Student: The binder covers a mostly helical surface of the CRISPR-associated endonuclease Cas2 from Acidithiobacillaceae, where arginines flank a patch of leucines and a phenylalanine.

The target sequence is: MSRLWMICYDINDSRRRRAIEQELQRYGDRVQKSVFECLLNPEQLRALRTNLLLFLDQEHDSIRYYPLCKRCQDKVCWQGIGNRPDTAEWHIM

The starting minibinder, 86 residues long, is: NPPGRPPTEEEVDRIVREASREAVRLTAGIRDPDERLRELARAITAYVFRGADSEEELDRADEVLRRGKDRLSRVIEREAERAARQ

Predicted starting complex, target first:
């Protein structure tokens, strides 16, 4: 049902970027400056994509959505600051 | 069954106007400009997708949003300017 998505963006306006980041934070965590990992079911993904479209300048901005299968999630590695992907949604306020 | 008809230009225009009015109304009490903008986008999306359950209905709603994107984005930007002045 839900799947982890890696969402990467390049937004050329600070107000639009802030709005996008705050929407992404509802569903997941920032893992890089312009990368979030979000746990989304299909309905949440559609809602997120449509909300974020309203903030995009389609000539200068971009967002990419990469699904991570369950096997891929377990293989994610990190170095430096960061954590493994987290799916404990109920404890996050 | 064959796909449903795409929305007409008149239907897109009507839904864009209705969604904009309803979203502005629902968010008028939000003082934080950043929160108002986010809730405005959420209200617009909720209105456009209202009652859409089948894939055909969802695709139709997506098309309305896509075709109305520039107008809807201008509503959001206008409300951001108004909030910043308050």

Tutor: Its second and third helices lie against that surface. All structures and binding effects here are computed, not measured, and may be mistaken. Each round is compared with the best design so far, called the reference.

Student: Binder Asp62 forms a salt bridge with target Arg46. What does Asp62Gln do?

Tutor: It is predicted to impair binding, and no reliable bound arrangement emerges. Glutamine can still hydrogen-bond, but it lacks the negative charge that probably holds the arginine.

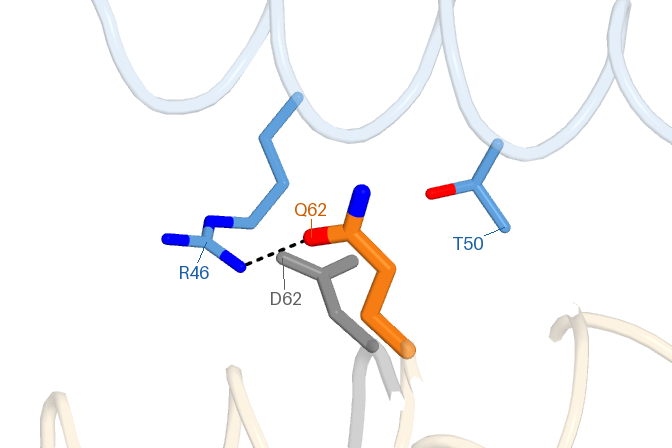
Asp62Gln is shown near target Arg46 and Thr50, with the old side chain gray, the new one orange and target residues blue. These views use one predicted model apiece and draw its polar contacts as dashes; only those that persist from model to model count as bonds in the text.

Student: Binder Arg38 rests against target Gln22. How does Arg38Lys fare?

Tutor: That is a large predicted loss, and the binder's placement becomes uncertain. Both residues are positive, so the side chain's shape and packing seem to matter more than its charge here.

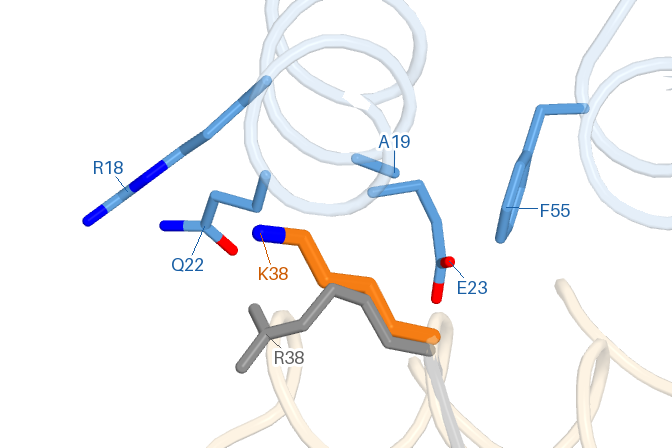
Arg38Lys is overlaid on the earlier pose, beside target Arg18, Ala19, Gln22, Glu23 and Phe55.

Student: Binder Leu58 touches target Arg46 and makes a backbone hydrogen bond to it. What about Leu58Ala?

Tutor: The substitution is predicted to be harmless, though no better, so the reference stays. Alanine keeps both interactions, suggesting that leucine's extra bulk adds little.

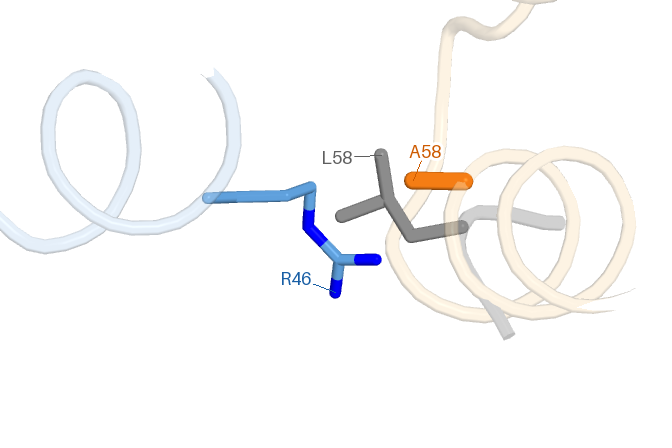
Leu58Ala appears beside target Arg46.

Student: What happens with Asp62Gly, again at the salt bridge to target Arg46?

Tutor: It underperforms in silico and has no dependable pose. Glycine can destabilize a helix, but the missing carboxylate is the simpler explanation, since it also fits the glutamine result.

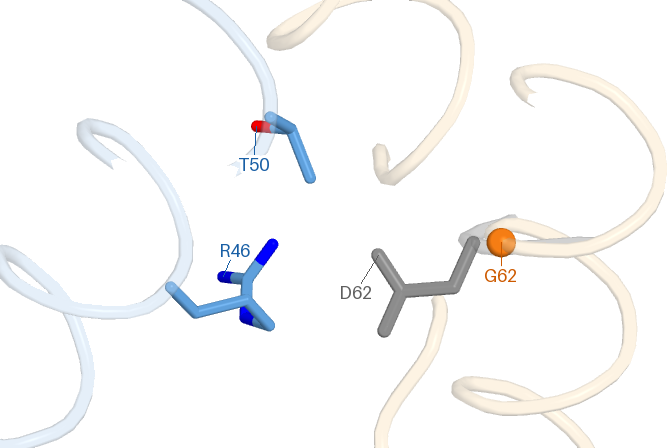
Asp62Gly is drawn with target Arg46 and Thr50.

Student: Binder Leu65 sits against target Thr50. What comes of Leu65Phe?

Tutor: The variant is expected to be a weaker binder, and its position on the target is unclear. A rigid aromatic ring may be too bulky for that space.

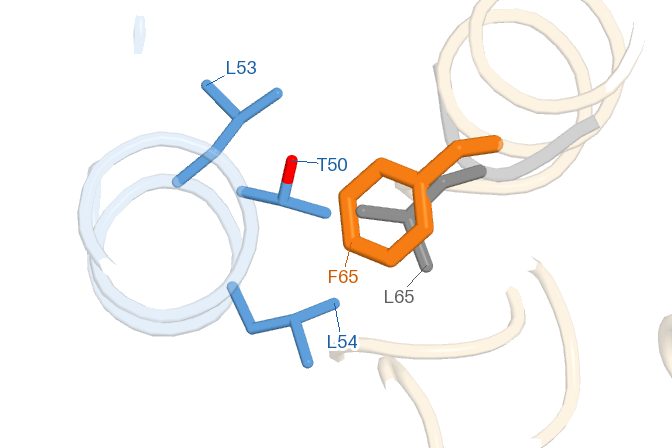
Leu65Phe is shown with target Thr50, Leu53 and Leu54.

Student: And Leu37Arg + Leu58Pro + Leu65Ala? These leucines touch target Arg15, Arg46 and Thr50, respectively.

Tutor: Together they give a predicted gain and become the reference. Arg37 lies against target Arg15, despite the like charge there and on target Arg18. Pro58 still touches target Arg46, while Ala65 only grazes target Thr50 and Leu53. Binder Arg42 now packs against target Arg26, and binder Thr45 against target Ala47 and Thr50. The helices may settle closer, but no single substitution can take the credit.

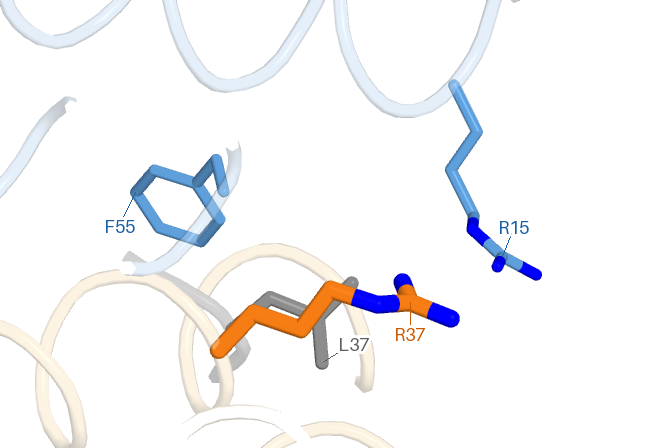
Leu37Arg appears with target Arg15 and Phe55.

Student: Binder Arg37 touches target Arg15, and binder Ala41 touches target Phe55. Binder Lys69 lies on target Leu53 and hydrogen-bonds to the backbone of target Leu56. What does Arg37Leu + Ala41Ser + Lys69Phe do?

Tutor: It is predicted to be very harmful, leaving no trustworthy pose. Serine brings a hydroxyl to a nonpolar contact, and phenylalanine cannot make lysine's hydrogen bond. Either could contribute, as could the return to leucine.

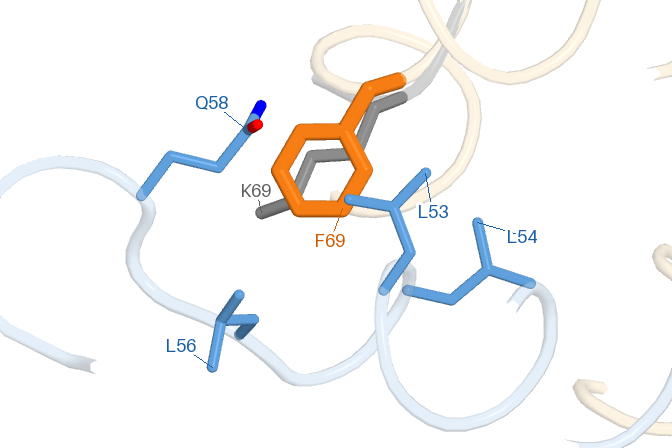
Lys69Phe is overlaid on the earlier pose, near target Leu53, Leu54, Leu56 and Gln58.

Student: In the reference, binder Arg38 both touches and hydrogen-bonds to target Gln22. How about Arg38Ile?

Tutor: This is predicted to improve binding and is carried forward. Isoleucine gives up the hydrogen bond but contacts target Ala19, Gln22 and Phe55. A compact, branched hydrocarbon probably fits this partly nonpolar spot better than flexible, charged arginine or lysine.

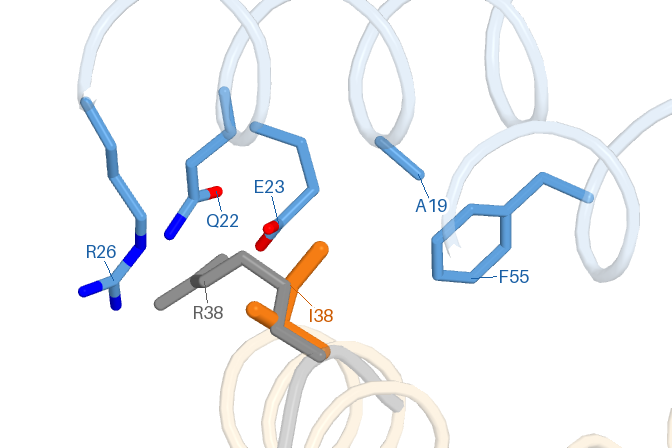
Arg38Ile is shown among target Ala19, Gln22, Glu23, Arg26 and Phe55.

Student: Binder Phe49 leans on target Arg46 and Thr50. What follows from Phe49Leu?

Tutor: A large predicted gain makes this the new reference. Leu49 meets target Arg46 and Ala47, and binder Asp62 gains a salt bridge with target Arg49. Binder Thr45 shifts its hydrogen bond to the backbone of target Asn51. Binder Ile38 and Arg42 lose their packing against target Ala19 and Glu23, respectively. The smaller side chain plausibly lets the whole interface reseat.

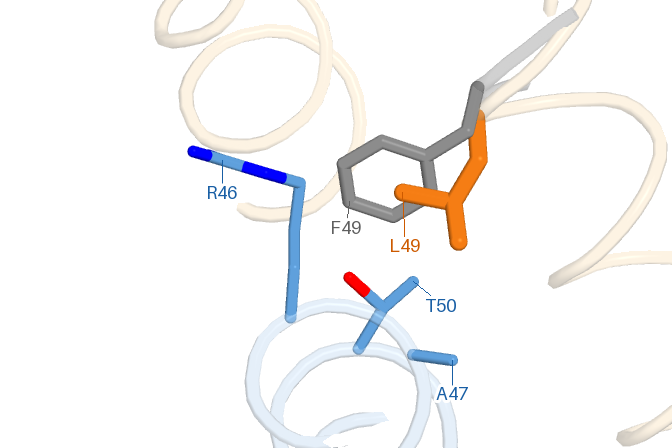
Phe49Leu is drawn beside target Arg46, Ala47 and Thr50.

Student: Binder Arg37 still lies against target Arg15, positive beside positive. What is the result of Arg37His?

Tutor: It underperforms in silico. Histidine touches target Arg15 and Phe55, binder Asp34 gains a salt bridge to target Arg15, and the packing lost in the previous round returns. However, binder Thr45 loses its bond to the backbone of target Asn51. That may outweigh the additions, though the contacts offer no clear explanation.

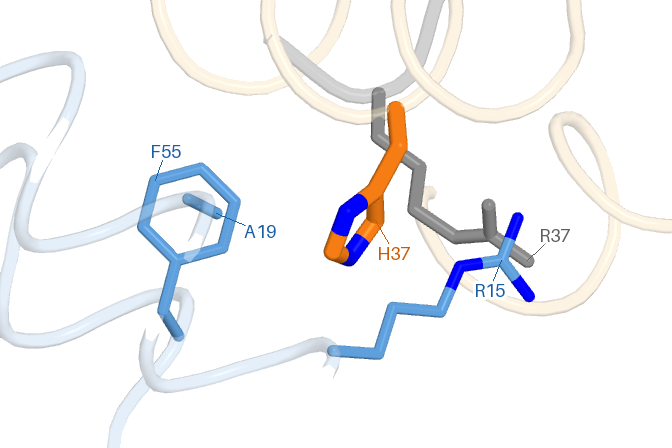
Arg37His appears near target Arg15, Ala19 and Phe55.

Student: Binder Ile44 contacts target Leu54, binder Pro58 has a backbone hydrogen bond to target Arg46, and binder Ala65 skims target Thr50 and Leu53. What about Ile44Ala + Pro58Lys + Ala65Leu?

Tutor: That design is expected to be a much weaker binder. Lys58 touches target Arg46 and Leu65 touches target Thr50, but Ala44 has no lasting contact. Among other shifts, binder Ala41 reaches target Leu54, while binder Thr45 leaves target Ala47 and trades the backbone of target Asn51 for its side chain. Lost isoleucine packing or a displaced helix could be responsible.

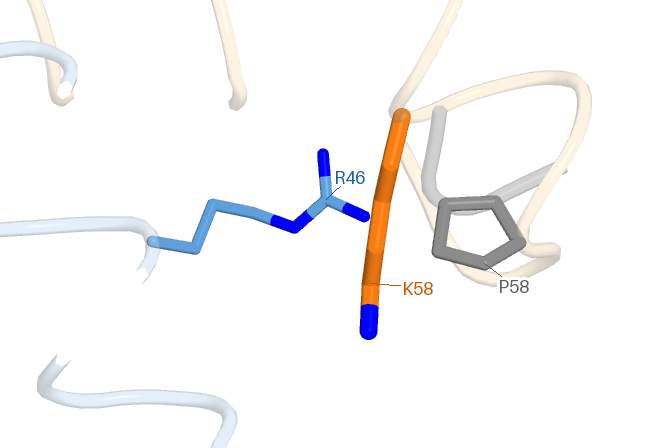
Pro58Lys is shown next to target Arg46.

Student: Consider Ala41Tyr + Pro58Asp + Asp59Trp. The alanine touches target Phe55, the proline has its backbone bond to target Arg46, and the aspartate has no steady partner.

Tutor: The predicted loss is large, with no well-defined complex. Tyrosine may overfill the space that alanine occupies, although its effect cannot be separated from the other two.

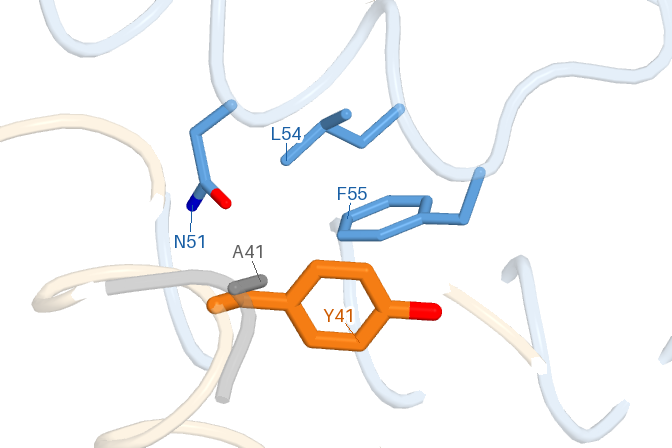
Ala41Tyr is drawn with target Asn51, Leu54 and Phe55.

Student: Binder Ile38 touches target Gln22, and binder Ala41 touches target Phe55. Binder Thr45 nestles against target Ala47, Thr50 and Asn51, bonding to the last one's backbone. How does Ile38Asn + Ala41Thr + Thr45Asn do?

Tutor: It underperforms badly in silico and cannot be placed reliably. All three substitutions add polarity or bulk along one helical face, which likely disturbs its close fit.

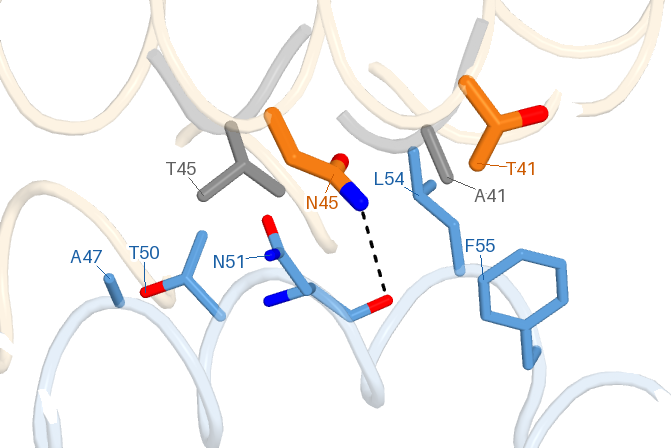
Thr45Asn and Ala41Thr appear with target Ala47, Thr50, Asn51, Leu54 and Phe55.

Student: What does Lys69Phe do alone? The lysine runs along target Leu53 and Gln58 and bonds to the backbone of target Leu56.

Tutor: It is predicted to impair binding severely, and no convincing pose remains. Lysine seems to do two jobs, packing with its hydrocarbon stem and donating a hydrogen bond from its tip. A phenyl ring could do only the first.

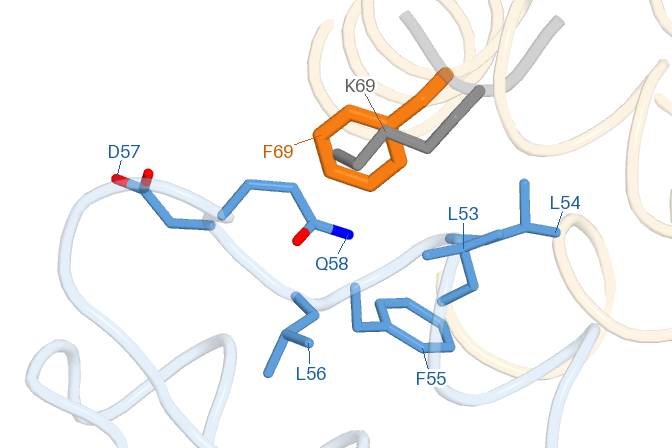
Lys69Phe is shown near target Leu53, Leu54, Phe55, Leu56, Asp57 and Gln58.

Student: Binder Ser73 hydrogen-bonds to the backbone of target Leu54. What happens with Ser73Leu?

Tutor: This is predicted to be very harmful. Leucine only brushes target Leu54. Binder Asp62 gains a hydrogen bond to target Thr50, but binder Thr45 loses its bond to the target backbone. Carbonyls at the end of a helix are often exposed, so a small hydroxyl probably suits this spot better than a hydrocarbon.

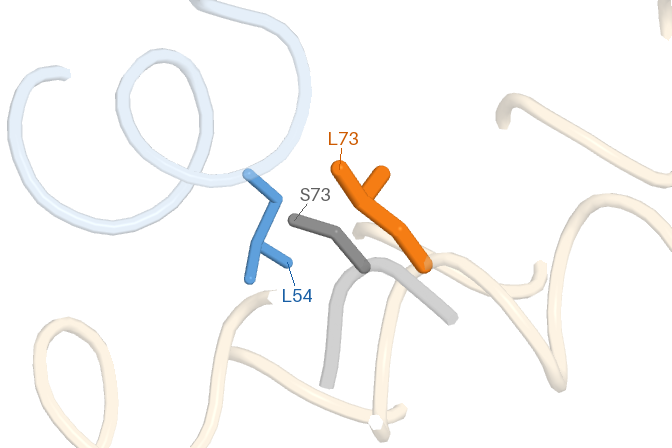
Ser73Leu appears beside target Leu54.

Student: Binder Arg42 forms a salt bridge with target Glu23 and lies against target Arg26, while binder Leu72 and Ile76 both contact target Leu54. What of Arg42His + Leu72Met + Ile76Glu?

Tutor: A much weaker binder is expected, with no settled arrangement. Histidine is mostly neutral and likely forfeits the salt bridge, while glutamate puts a charge beside a leucine. The share of each substitution is unknown.

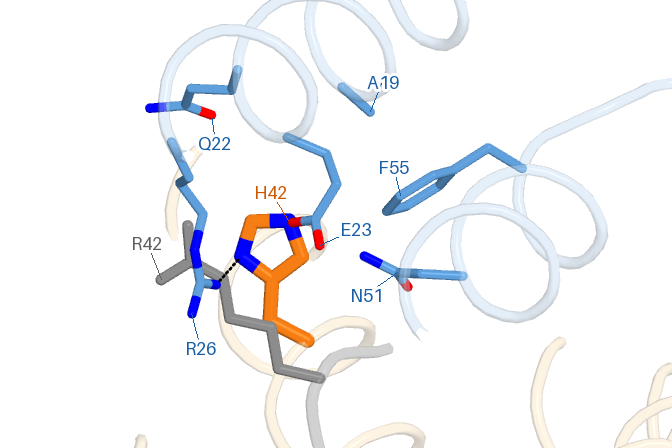
Arg42His is drawn among target Ala19, Gln22, Glu23, Arg26, Asn51 and Phe55.

Student: Binder Arg37 touches target Arg15, which binder Glu77 just reaches, and binder Leu49 rests on target Arg46 and Ala47. How does Arg37Lys + Leu49Lys + Glu77Asp fare?

Tutor: It brings a large predicted loss, and the pose is too uncertain to interpret. One possible cause is that Lys49 replaces nonpolar packing with a positive charge beside target Arg46.

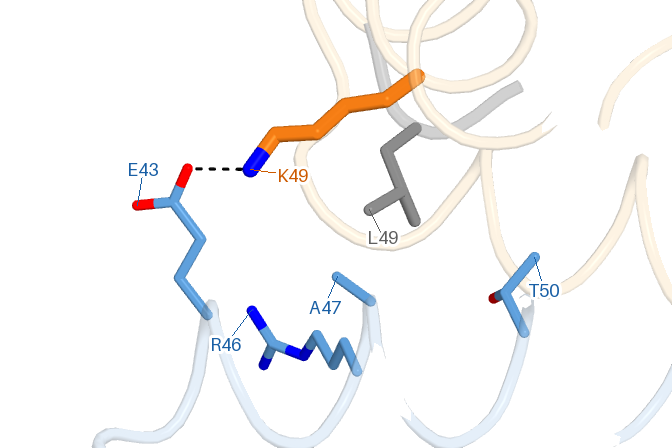
Leu49Lys is shown with target Glu43, Arg46, Ala47 and Thr50.

Student: And Asp59Val + Ile76Tyr + Glu77Leu? The aspartate has no stable contact, the isoleucine sits on target Leu54, and the glutamate grazes target Arg15.

Tutor: The combination underperforms by a wide margin in silico. Val59 scarcely reaches target Arg46, Tyr76 lies on target Phe55 instead of Leu54, and Leu77 finds no steady partner. Binder Asp53 gains a salt bridge to target Arg46, but binder Arg37 leaves target Arg15, and binder Thr45 switches from the backbone of target Asn51 to its side chain. The larger ring may shift the binder, though this round cannot isolate it.

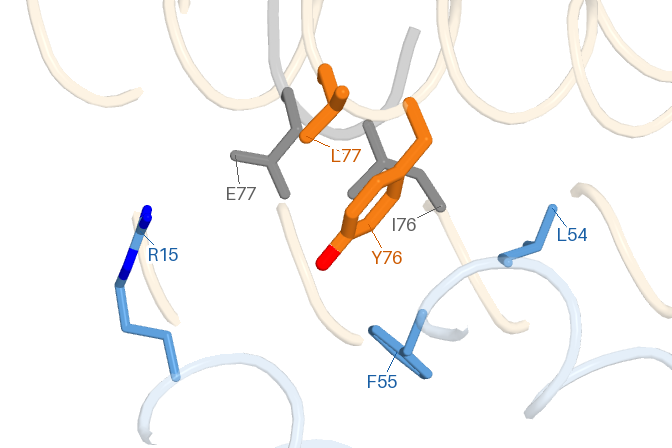
Ile76Tyr and Glu77Leu appear with target Arg15, Leu54 and Phe55.

Student: Which design comes out best overall?

Tutor: The one carrying Leu37Arg + Arg38Ile + Phe49Leu + Leu58Pro + Leu65Ala. It is expected to be a much stronger binder than the starting design, and its interface is modelled with confidence.

Its sequence is: NPPGRPPTEEEVDRIVREASREAVRLTAGIRDPDERRIELARAITAYVLRGADSEEEPDRADEVARRGKDRLSRVIEREAERAARQ

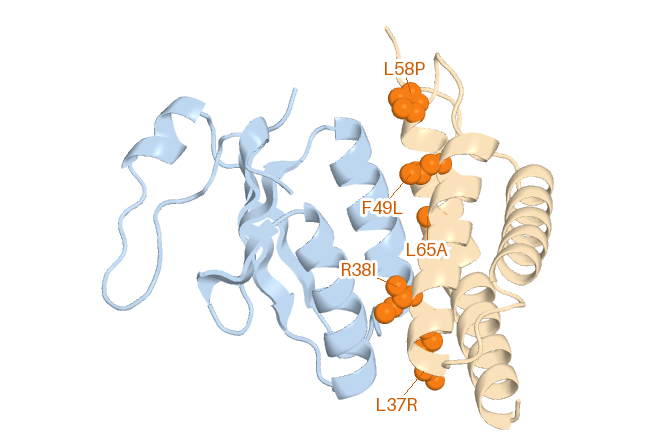
The final complex shows the target in pale blue and the binder in pale orange, with side chains that differ from the start as orange spheres.

Student: So what does this target want from a binder?

Tutor: The predictions favor modestly sized nonpolar side chains that fit closely. The clearest cases are binder Ile38 against target Gln22 and binder Leu49 against target Arg46 and Ala47. Binder Ile44, Leu72 and Ile76 gather around target Leu54, and binder Ala41 meets target Phe55, though support for these comes only from combined substitutions.

They also favor hydrogen bonds to the target's backbone, from binder Thr45, Lys69 and Ser73 to target Asn51, Leu56 and Leu54, respectively. Binder position 62 prefers an acid within reach of target Arg46 or Arg49. The best design also pairs binder Asp34 with target Arg18, and binder Arg42 with target Glu23. Binder position 58 tolerates a smaller residue.

In the binder, the predictions argue against phenylalanine at 49, 65 or 69, lysine at 38, histidine at 37 and leucine at 73. Added bulk and extra contacts tend not to pay when they cost a hydrogen bond to the target's backbone.